# Substitutions in a nanobody designed against enoyl-CoA hydratase

The nanobody covers a surface of helices, loops and a short stretch of strand on an Actinomycetes enoyl-CoA hydratase, including a proline-rich segment near the end of the chain shown. All structures and binding effects are computed rather than measured, and may be mistaken.

Target sequence: MTASQAPEAPEVFRQAVAALRSLRPRPEVQLEEVRPPQRLAPWAFAITAEVNGPAEVLATGRLVLLHDPDGQEAWDGELRVVAFVRAELDAELASDPLLPAVGWSWLTDALEASGAKFAALGGTVTETSSARFGDIAGPARTDDLELRASWTPRTADLKPHGEAFCDLLASVVGLPPVGVTLFKG

Starting nanobody: QVQLQESGGGLVQPGGSLRLSCAASGYTSGFLYMNWVRQAPGEGREWVSGIQRRLGYTYYADSVKGRFTIARDNVKNTLYLLMDSLKSDDTAVYYCARGYRGPPKIDKYTYWGQGTQVTVSS

A model of the two together, with the target as the first chain:
Amino acid sequence: MTASQAPEAPEVFRQAVAALRSLRPRPEVQLEEVRPPQRLAPWAFAITAEVNGPAEVLATGRLVLLHDPDGQEAWDGELRVVAFVRAELDAELASDPLLPAVGWSWLTDALEASGAKFAALGGTVTETSSARFGDIAGPARTDDLELRASWTPRTADLKPHGEAFCDLLASVVGLPPVGVTLFKG
Amino acid sequence: QVQLQESGGGLVQPGGSLRLSCAASGYTSGFLYMNWVRQAPGEGREWVSGIQRRLGYTYYADSVKGRFTIARDNVKNTLYLLMDSLKSDDTAVYYCARGYRGPPKIDKYTYWGQGTQVTVSS
Repeated sequence: MTASQAPEAPEVFRQAVAALRSLRPRPEVQLEEVRPPQRLAPWAFAITAEVNGPAEVLATGRLVLLHDPDGQEAWDGELRVVAFVRAELDAELASDPLLPAVGWSWLTDALEASGAKFAALGGTVTETSSARFGDIAGPARTDDLELRASWTPRTADLKPHGEAFCDLLASVVGLPPVGVTLFKG
Repeated sequence: QVQLQESGGGLVQPGGSLRLSCAASGYTSGFLYMNWVRQAPGEGREWVSGIQRRLGYTYYADSVKGRFTIARDNVKNTLYLLMDSLKSDDTAVYYCARGYRGPPKIDKYTYWGQGTQVTVSS
């Protein structure tokens, strides 16, 4: 933005945004800053993510940082992180009854591994099956996983939270761990 | 639900070779990773090798790469570990394990076999 009369964002929000802008994810994960949602909080910042495979996008995501200087009771705090992840499932994952709990565990494990400090974590894992008929007929069936979560960071240091979001994306599609030797069999 | 059974262990001289097998039976699931993990006497579990089910990438611990090969046979629902150039340090119980997390997160693996003993001794 150019010089204007708009109020400056609070320091805690600017620090949190700077932390998220400092993310340097693995090459398969591409982040893009986007226009944040309106009307959820006085201050918002948003990024989208794509996880790229050899021939296709394997997953997408969105991370929204919200700040209300007055706080919100449901957040138990002044900051809120909202995460959304979507990935197409193969047949084995789509039929696995453990998938919702596993999906959630990818998020909680990522937050723990990054050392993120937070409160009031909650969300959903949704599995959707779709079939197309008639004029729009196509492949017999598609299945998708959607993970939606939100939590309250304990500080403005959001780098561990953004790293957890990137790790979650990698886990959902099963990317190789960074630093492990790969052989295409 | 899933039952994993290892076989093919035994006593072998240094420099020798063994092929381990892990047959899976029971409920099919959407595991992303299939792994070999070993445990030497008096030590913790050490991840050895894995294969990613969907994308097919194979993974090896530094201590075994170039000597061990992981493979699978989807028709027989069997995971293999071909071990060449065995050393005394490779002596351990070898387990196959399946999970939704990649290495080195072996504490997060969901299903484990019973193990097969490999002993490398002159």

Numbering is sequential along each chain and follows no antibody scheme. Every substitution is made in the nanobody's parent sequence, the best design up to that point.

## 1. Arginine 53 to lysine and tyrosine 57 to asparagine

In CDR2, Arg53 forms salt bridges with target Asp90 and Glu92, while Tyr57 rests against target Pro176 and Leu182. The variant's predicted grip on the target loosens, and the parent sequence is kept. No reliable pose emerges. Losing either the guanidinium group or the aromatic ring could be responsible.

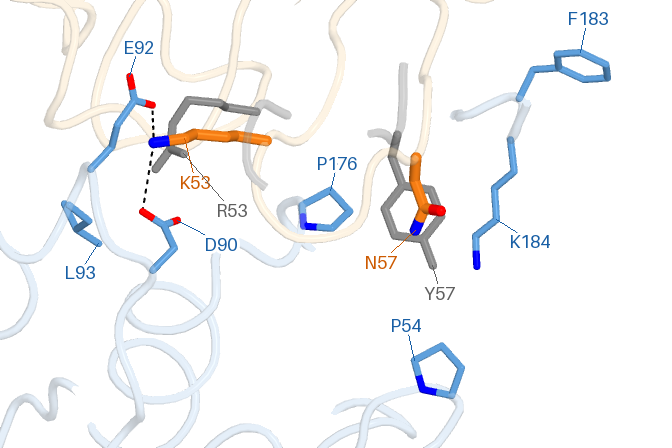
Arginine 53 to lysine and tyrosine 57 to asparagine, with old side chains gray, new ones orange, and target residues including Asp90, Glu92 and Pro176 blue. The close-ups each come from a single predicted structure, whose polar contacts are dashed; some don't hold up in repeat predictions, and the text doesn't count them.

## 2. Arginine 101 to glycine

Arg101 in CDR3 lies against target Trp106 and pairs with target Asp109. Glycine, placed in the parent sequence, shifts predicted binding unfavorably and is not retained. The complex cannot be modelled with confidence, but removing the side chain presumably sacrifices both packing and charge pairing.

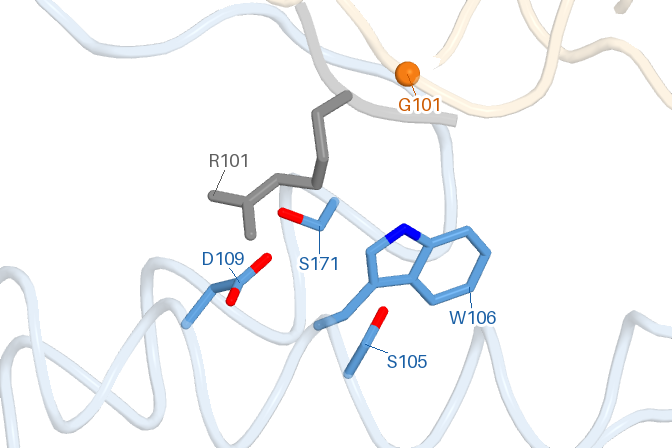
Arginine 101 to glycine, with target Ser105, Trp106 and Asp109.

## 3. Arginine 54 to lysine

Arg54 in CDR2 hydrogen-bonds to the backbone of target Glu88. Under this substitution, predicted binding is worse, so arginine stays. The variant's placement is uncertain. Since lysine preserves the charge, arginine's reach or hydrogen-bonding geometry probably matters.

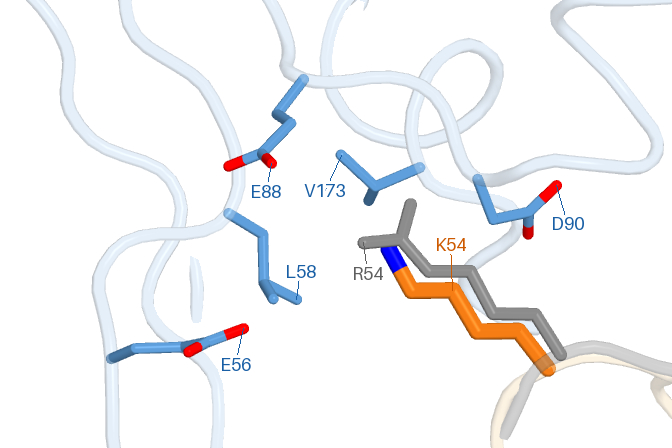
Arginine 54 to lysine, with target Glu88, Asp90 and Val173.

## 4. Glycine 30 to asparagine

The backbone of Gly30 in CDR1 hydrogen-bonds to target Asp96. When asparagine is introduced, the modelled complex is weaker, and glycine is kept. There is no dependable structure to inspect, though a side chain may crowd this close approach.

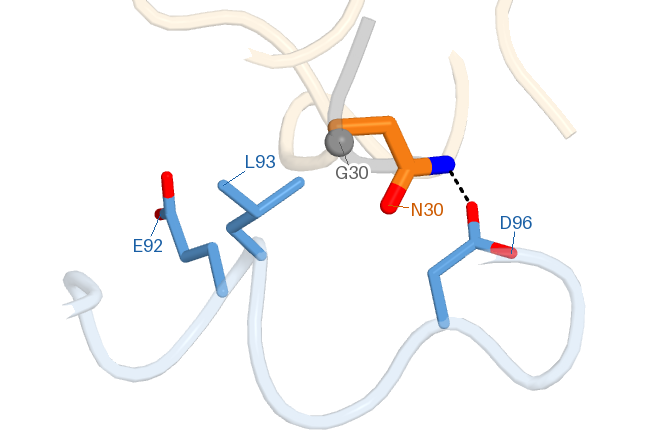
Glycine 30 to asparagine, with target Glu92, Leu93 and Asp96.

## 5. Glycine 30 to serine

Serine puts a smaller polar group where Gly30 meets target Asp96. This variant's computed grip loosens, and it is set aside. The pose is again unresolved. Together, the two replacements suggest that the loop needs glycine's minimal size or backbone freedom.

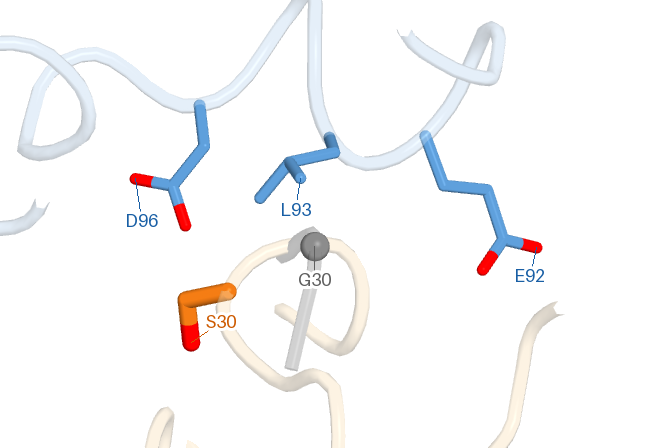
Glycine 30 to serine, with target Glu92, Leu93 and Asp96.

## 6. Tyrosine 59 to threonine and arginine 101 to phenylalanine

Tyr59 in CDR2 covers target Pro176, Pro177 and Val180, while Arg101 engages target Trp106 and Asp109. Together, the substitutions shift predicted binding favorably, and both enter the parent sequence.

Thr59 keeps the same partners. Phe101 gives up the salt bridge and lies across target Ser105, Trp106 and Asp109. Binder Lys105 now pairs with that aspartate, and binder Tyr100 reaches target Leu93. A flat ring may suit this helix face while lysine supplies the charge, but the gain cannot be assigned to either substitution alone.

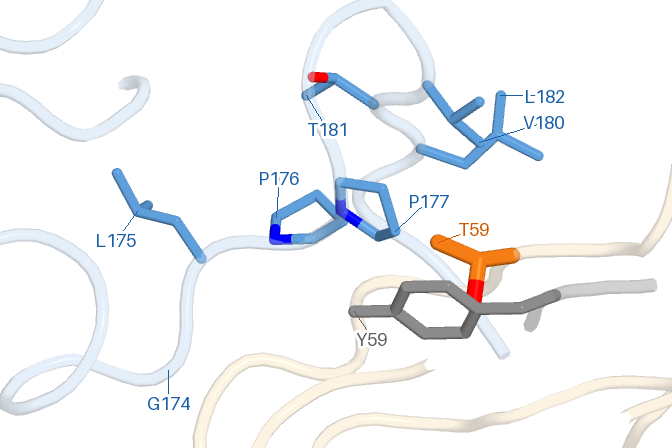
Tyrosine 59 to threonine, with target Pro176, Pro177 and Val180.

## 7. Phenylalanine 101 to leucine

Phe101 spans target Ser105, Trp106 and Asp109. With leucine, binding is predicted to be worse, and phenylalanine remains. Of these partners, Leu101 holds only the tryptophan. Binder Tyr100 loses its packing against target Asp96 and Leu98 and its backbone hydrogen bond to target Trp106, although binder Tyr57 picks up target Pro54. The ring at 101 may both cover the helix and position its neighbor.

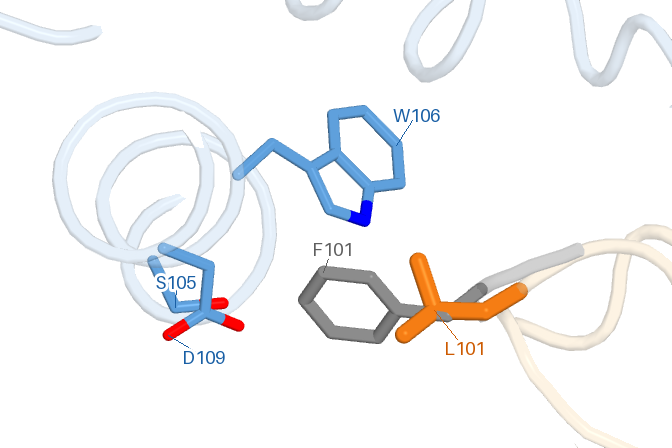
Phenylalanine 101 to leucine, with target Ser105, Trp106 and Asp109.

## 8. Phenylalanine 101 to glutamate

This substitution places an acid where Phe101 meets target Trp106 and Asp109. The predicted complex is far weaker, and the variant is dropped. No convincing pose is obtained. Repulsion from the target aspartate plausibly compounds the loss of aromatic packing.

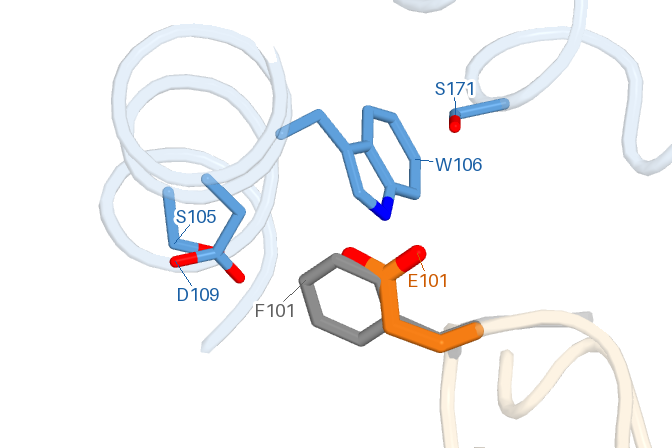
Phenylalanine 101 to glutamate, with target Ser105, Trp106 and Asp109.

## 9. Proline 103 to tryptophan

Pro103 in CDR3 sits against target Pro177. The tryptophan variant's modelled grip loosens greatly, so proline stays. Trp103 only grazes that target residue. Binder Tyr100 loses target Leu98 and its backbone bond to target Trp106, and binder Phe101 loses target Ser105. Exchanging a rigid proline for a bulky residue probably distorts the loop.

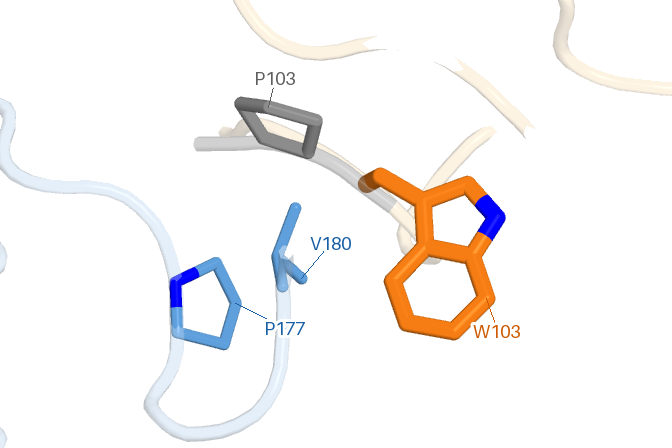
Proline 103 to tryptophan, with target Pro177 and Val180.

## 10. Leucine 32 to glutamine

Leu32 in CDR1 contacts target Trp106. Glutamine shifts computed binding favorably and is carried forward. Gln32 keeps that contact and adds hydrogen bonds to the backbone of target Ser171 and Val172. An amide able to satisfy backbone groups apparently outweighs the losses elsewhere: binder Tyr33's bond to the target Leu175 backbone and binder Tyr100's contact with target Leu98.

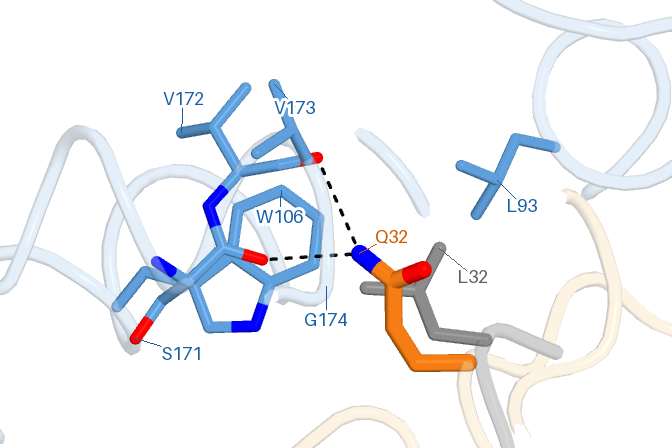
Leucine 32 to glutamine, with target Trp106, Ser171 and Val172.

## 11. Phenylalanine 101 to isoleucine

A β-branched side chain replaces the ring lying over target Ser105, Trp106 and Asp109. Under this substitution, predicted binding is far worse, and the parent sequence stands. Ile101 merely brushes target Trp106, Asp109 and Ser171, and binder Lys105 loses its salt bridge. As with leucine, hydrophobicity seems insufficient without a broad, flat face.

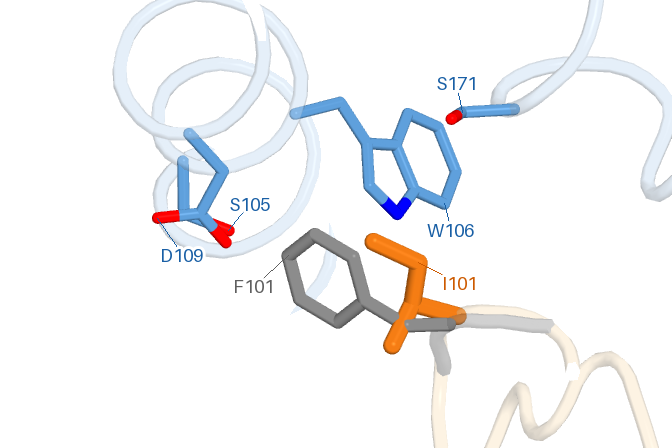
Phenylalanine 101 to isoleucine, with target Trp106, Asp109 and Ser171.

## 12. Glycine 56 to glutamate

Gly56 in CDR2 has no persistent contact with the target. When glutamate is introduced, the modelled complex is tighter, and this variant becomes the parent sequence.

Glu56 also lacks a steady partner, but the nanobody shifts. Binder Leu55 meets target Leu182, and binder Tyr57 hydrogen-bonds to the backbone of target Gly174 and Leu175. Binder Gln32 loses its bond to target Ser171, and binder Pro103 leaves target Pro177. Direct contacts at 56 do not explain the gain, which may come from reseating CDR2.

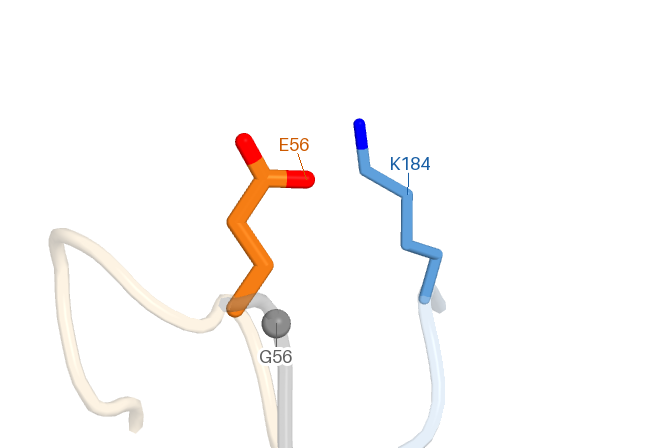
Glycine 56 to glutamate, with target Lys184.

## 13. Arginine 54 to proline

Arg54 now lies against target Asp90 while bonding to the target Glu88 backbone. The proline variant's predicted grip loosens sharply, and arginine is retained. No trustworthy pose results. Like lysine, proline lacks the guanidinium group, and it may also strain the CDR2 backbone.

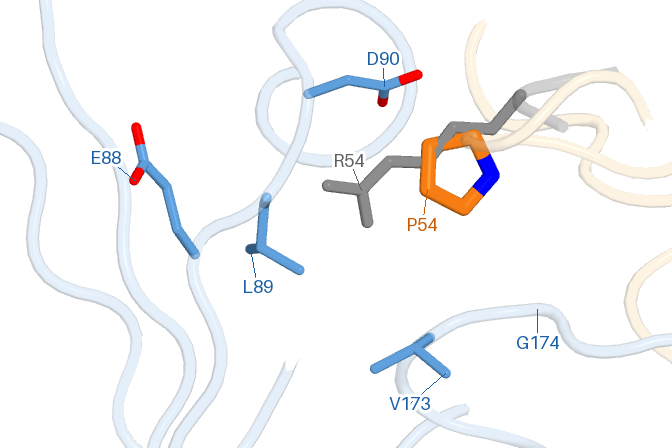
Arginine 54 to proline, with target Glu88, Leu89 and Asp90.

## 14. Serine 29 to glycine

Ser29 in CDR1 hydrogen-bonds to target Ser95 and the target Glu92 backbone. Glycine leaves predicted binding about where it was, and the parent sequence is unchanged. Gly29 only skims target Glu92 and Asp96, while binder Gln32 regains packing against target Trp106. The serine's bonds may contribute little, or that packing may compensate.

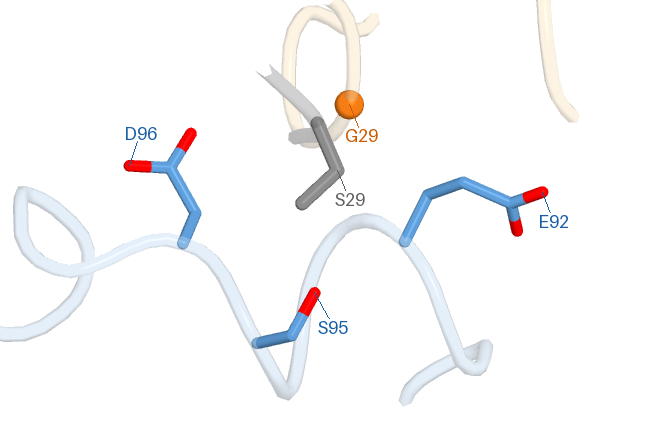
Serine 29 to glycine, with target Glu92, Ser95 and Asp96.

## 15. Tyrosine 57 to methionine

Tyr57 lies along target Gly174, Leu175, Pro176 and Leu182, hydrogen-bonding to the backbone there. With methionine, computed binding is far worse, so tyrosine stays. Met57 retains only target Pro176 and Leu182. Binder Gln32, Tyr33 and Gln52 gain bonds to the target backbone, but binder Leu55, Thr59 and Tyr100 each lose some packing. Methionine, like asparagine earlier, lacks the combined ring and hydroxyl that this loop appears to favor.

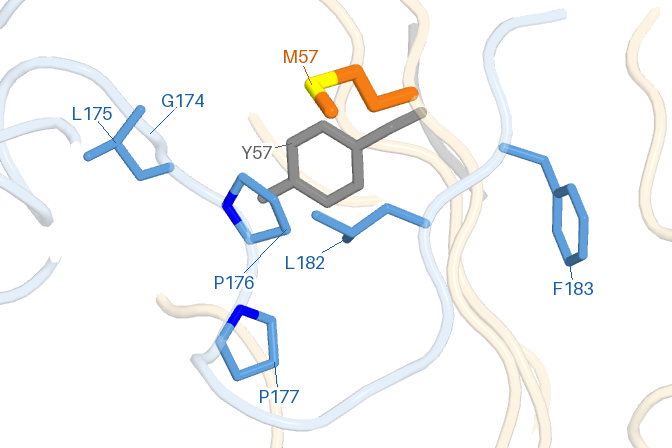
Tyrosine 57 to methionine, with target Gly174, Leu175, Pro176 and Leu182.

## The resulting design

Variant 12 is the best overall: QVQLQESGGGLVQPGGSLRLSCAASGYTSGFQYMNWVRQAPGEGREWVSGIQRRLEYTTYADSVKGRFTIARDNVKNTLYLLMDSLKSDDTAVYYCARGYFGPPKIDKYTYWGQGTQVTVSS

It carries leucine 32 to glutamine, glycine 56 to glutamate, tyrosine 59 to threonine and arginine 101 to phenylalanine. Its predicted binding is far better than that of the starting nanobody, and its interface is modelled with moderate confidence.

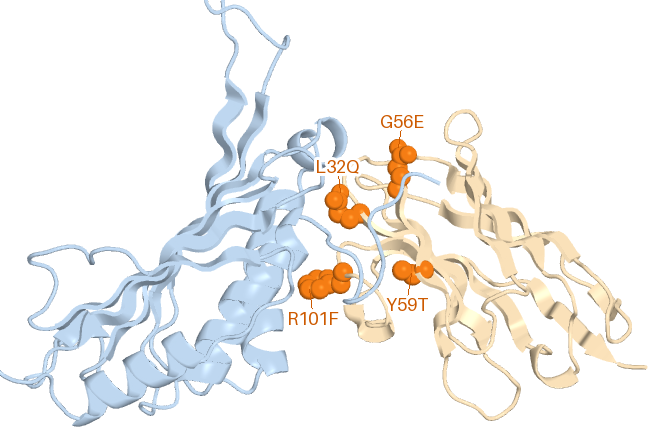
The whole final complex, with the target pale blue, the nanobody pale orange and side chains that differ from the start as orange spheres.

## What the predictions favor

On the target helix bearing Trp106, the predictions favor an aromatic ring at binder position 101. Beside it, binder Tyr100 engages target Asp96, Leu98 and Val102, and binder Lys105 and Lys108 pair with target Asp109, although these positions are untested.

The target's proline-rich loop favors tyrosine at binder position 57, for both packing and backbone hydrogen bonds, and accommodates threonine at 59. The acidic stretch from target Glu88 to Glu92 favors arginine at binder position 54 and possibly 53, which is never varied alone. Binder Gln32 and Glu56 are also preferred, though neither makes a steady contact in the final model.

The predictions argue against glycine, branched aliphatic residues or an acid at binder position 101, a side chain at 30, lysine or proline at 54, methionine at 57, and a bulky replacement for Pro103.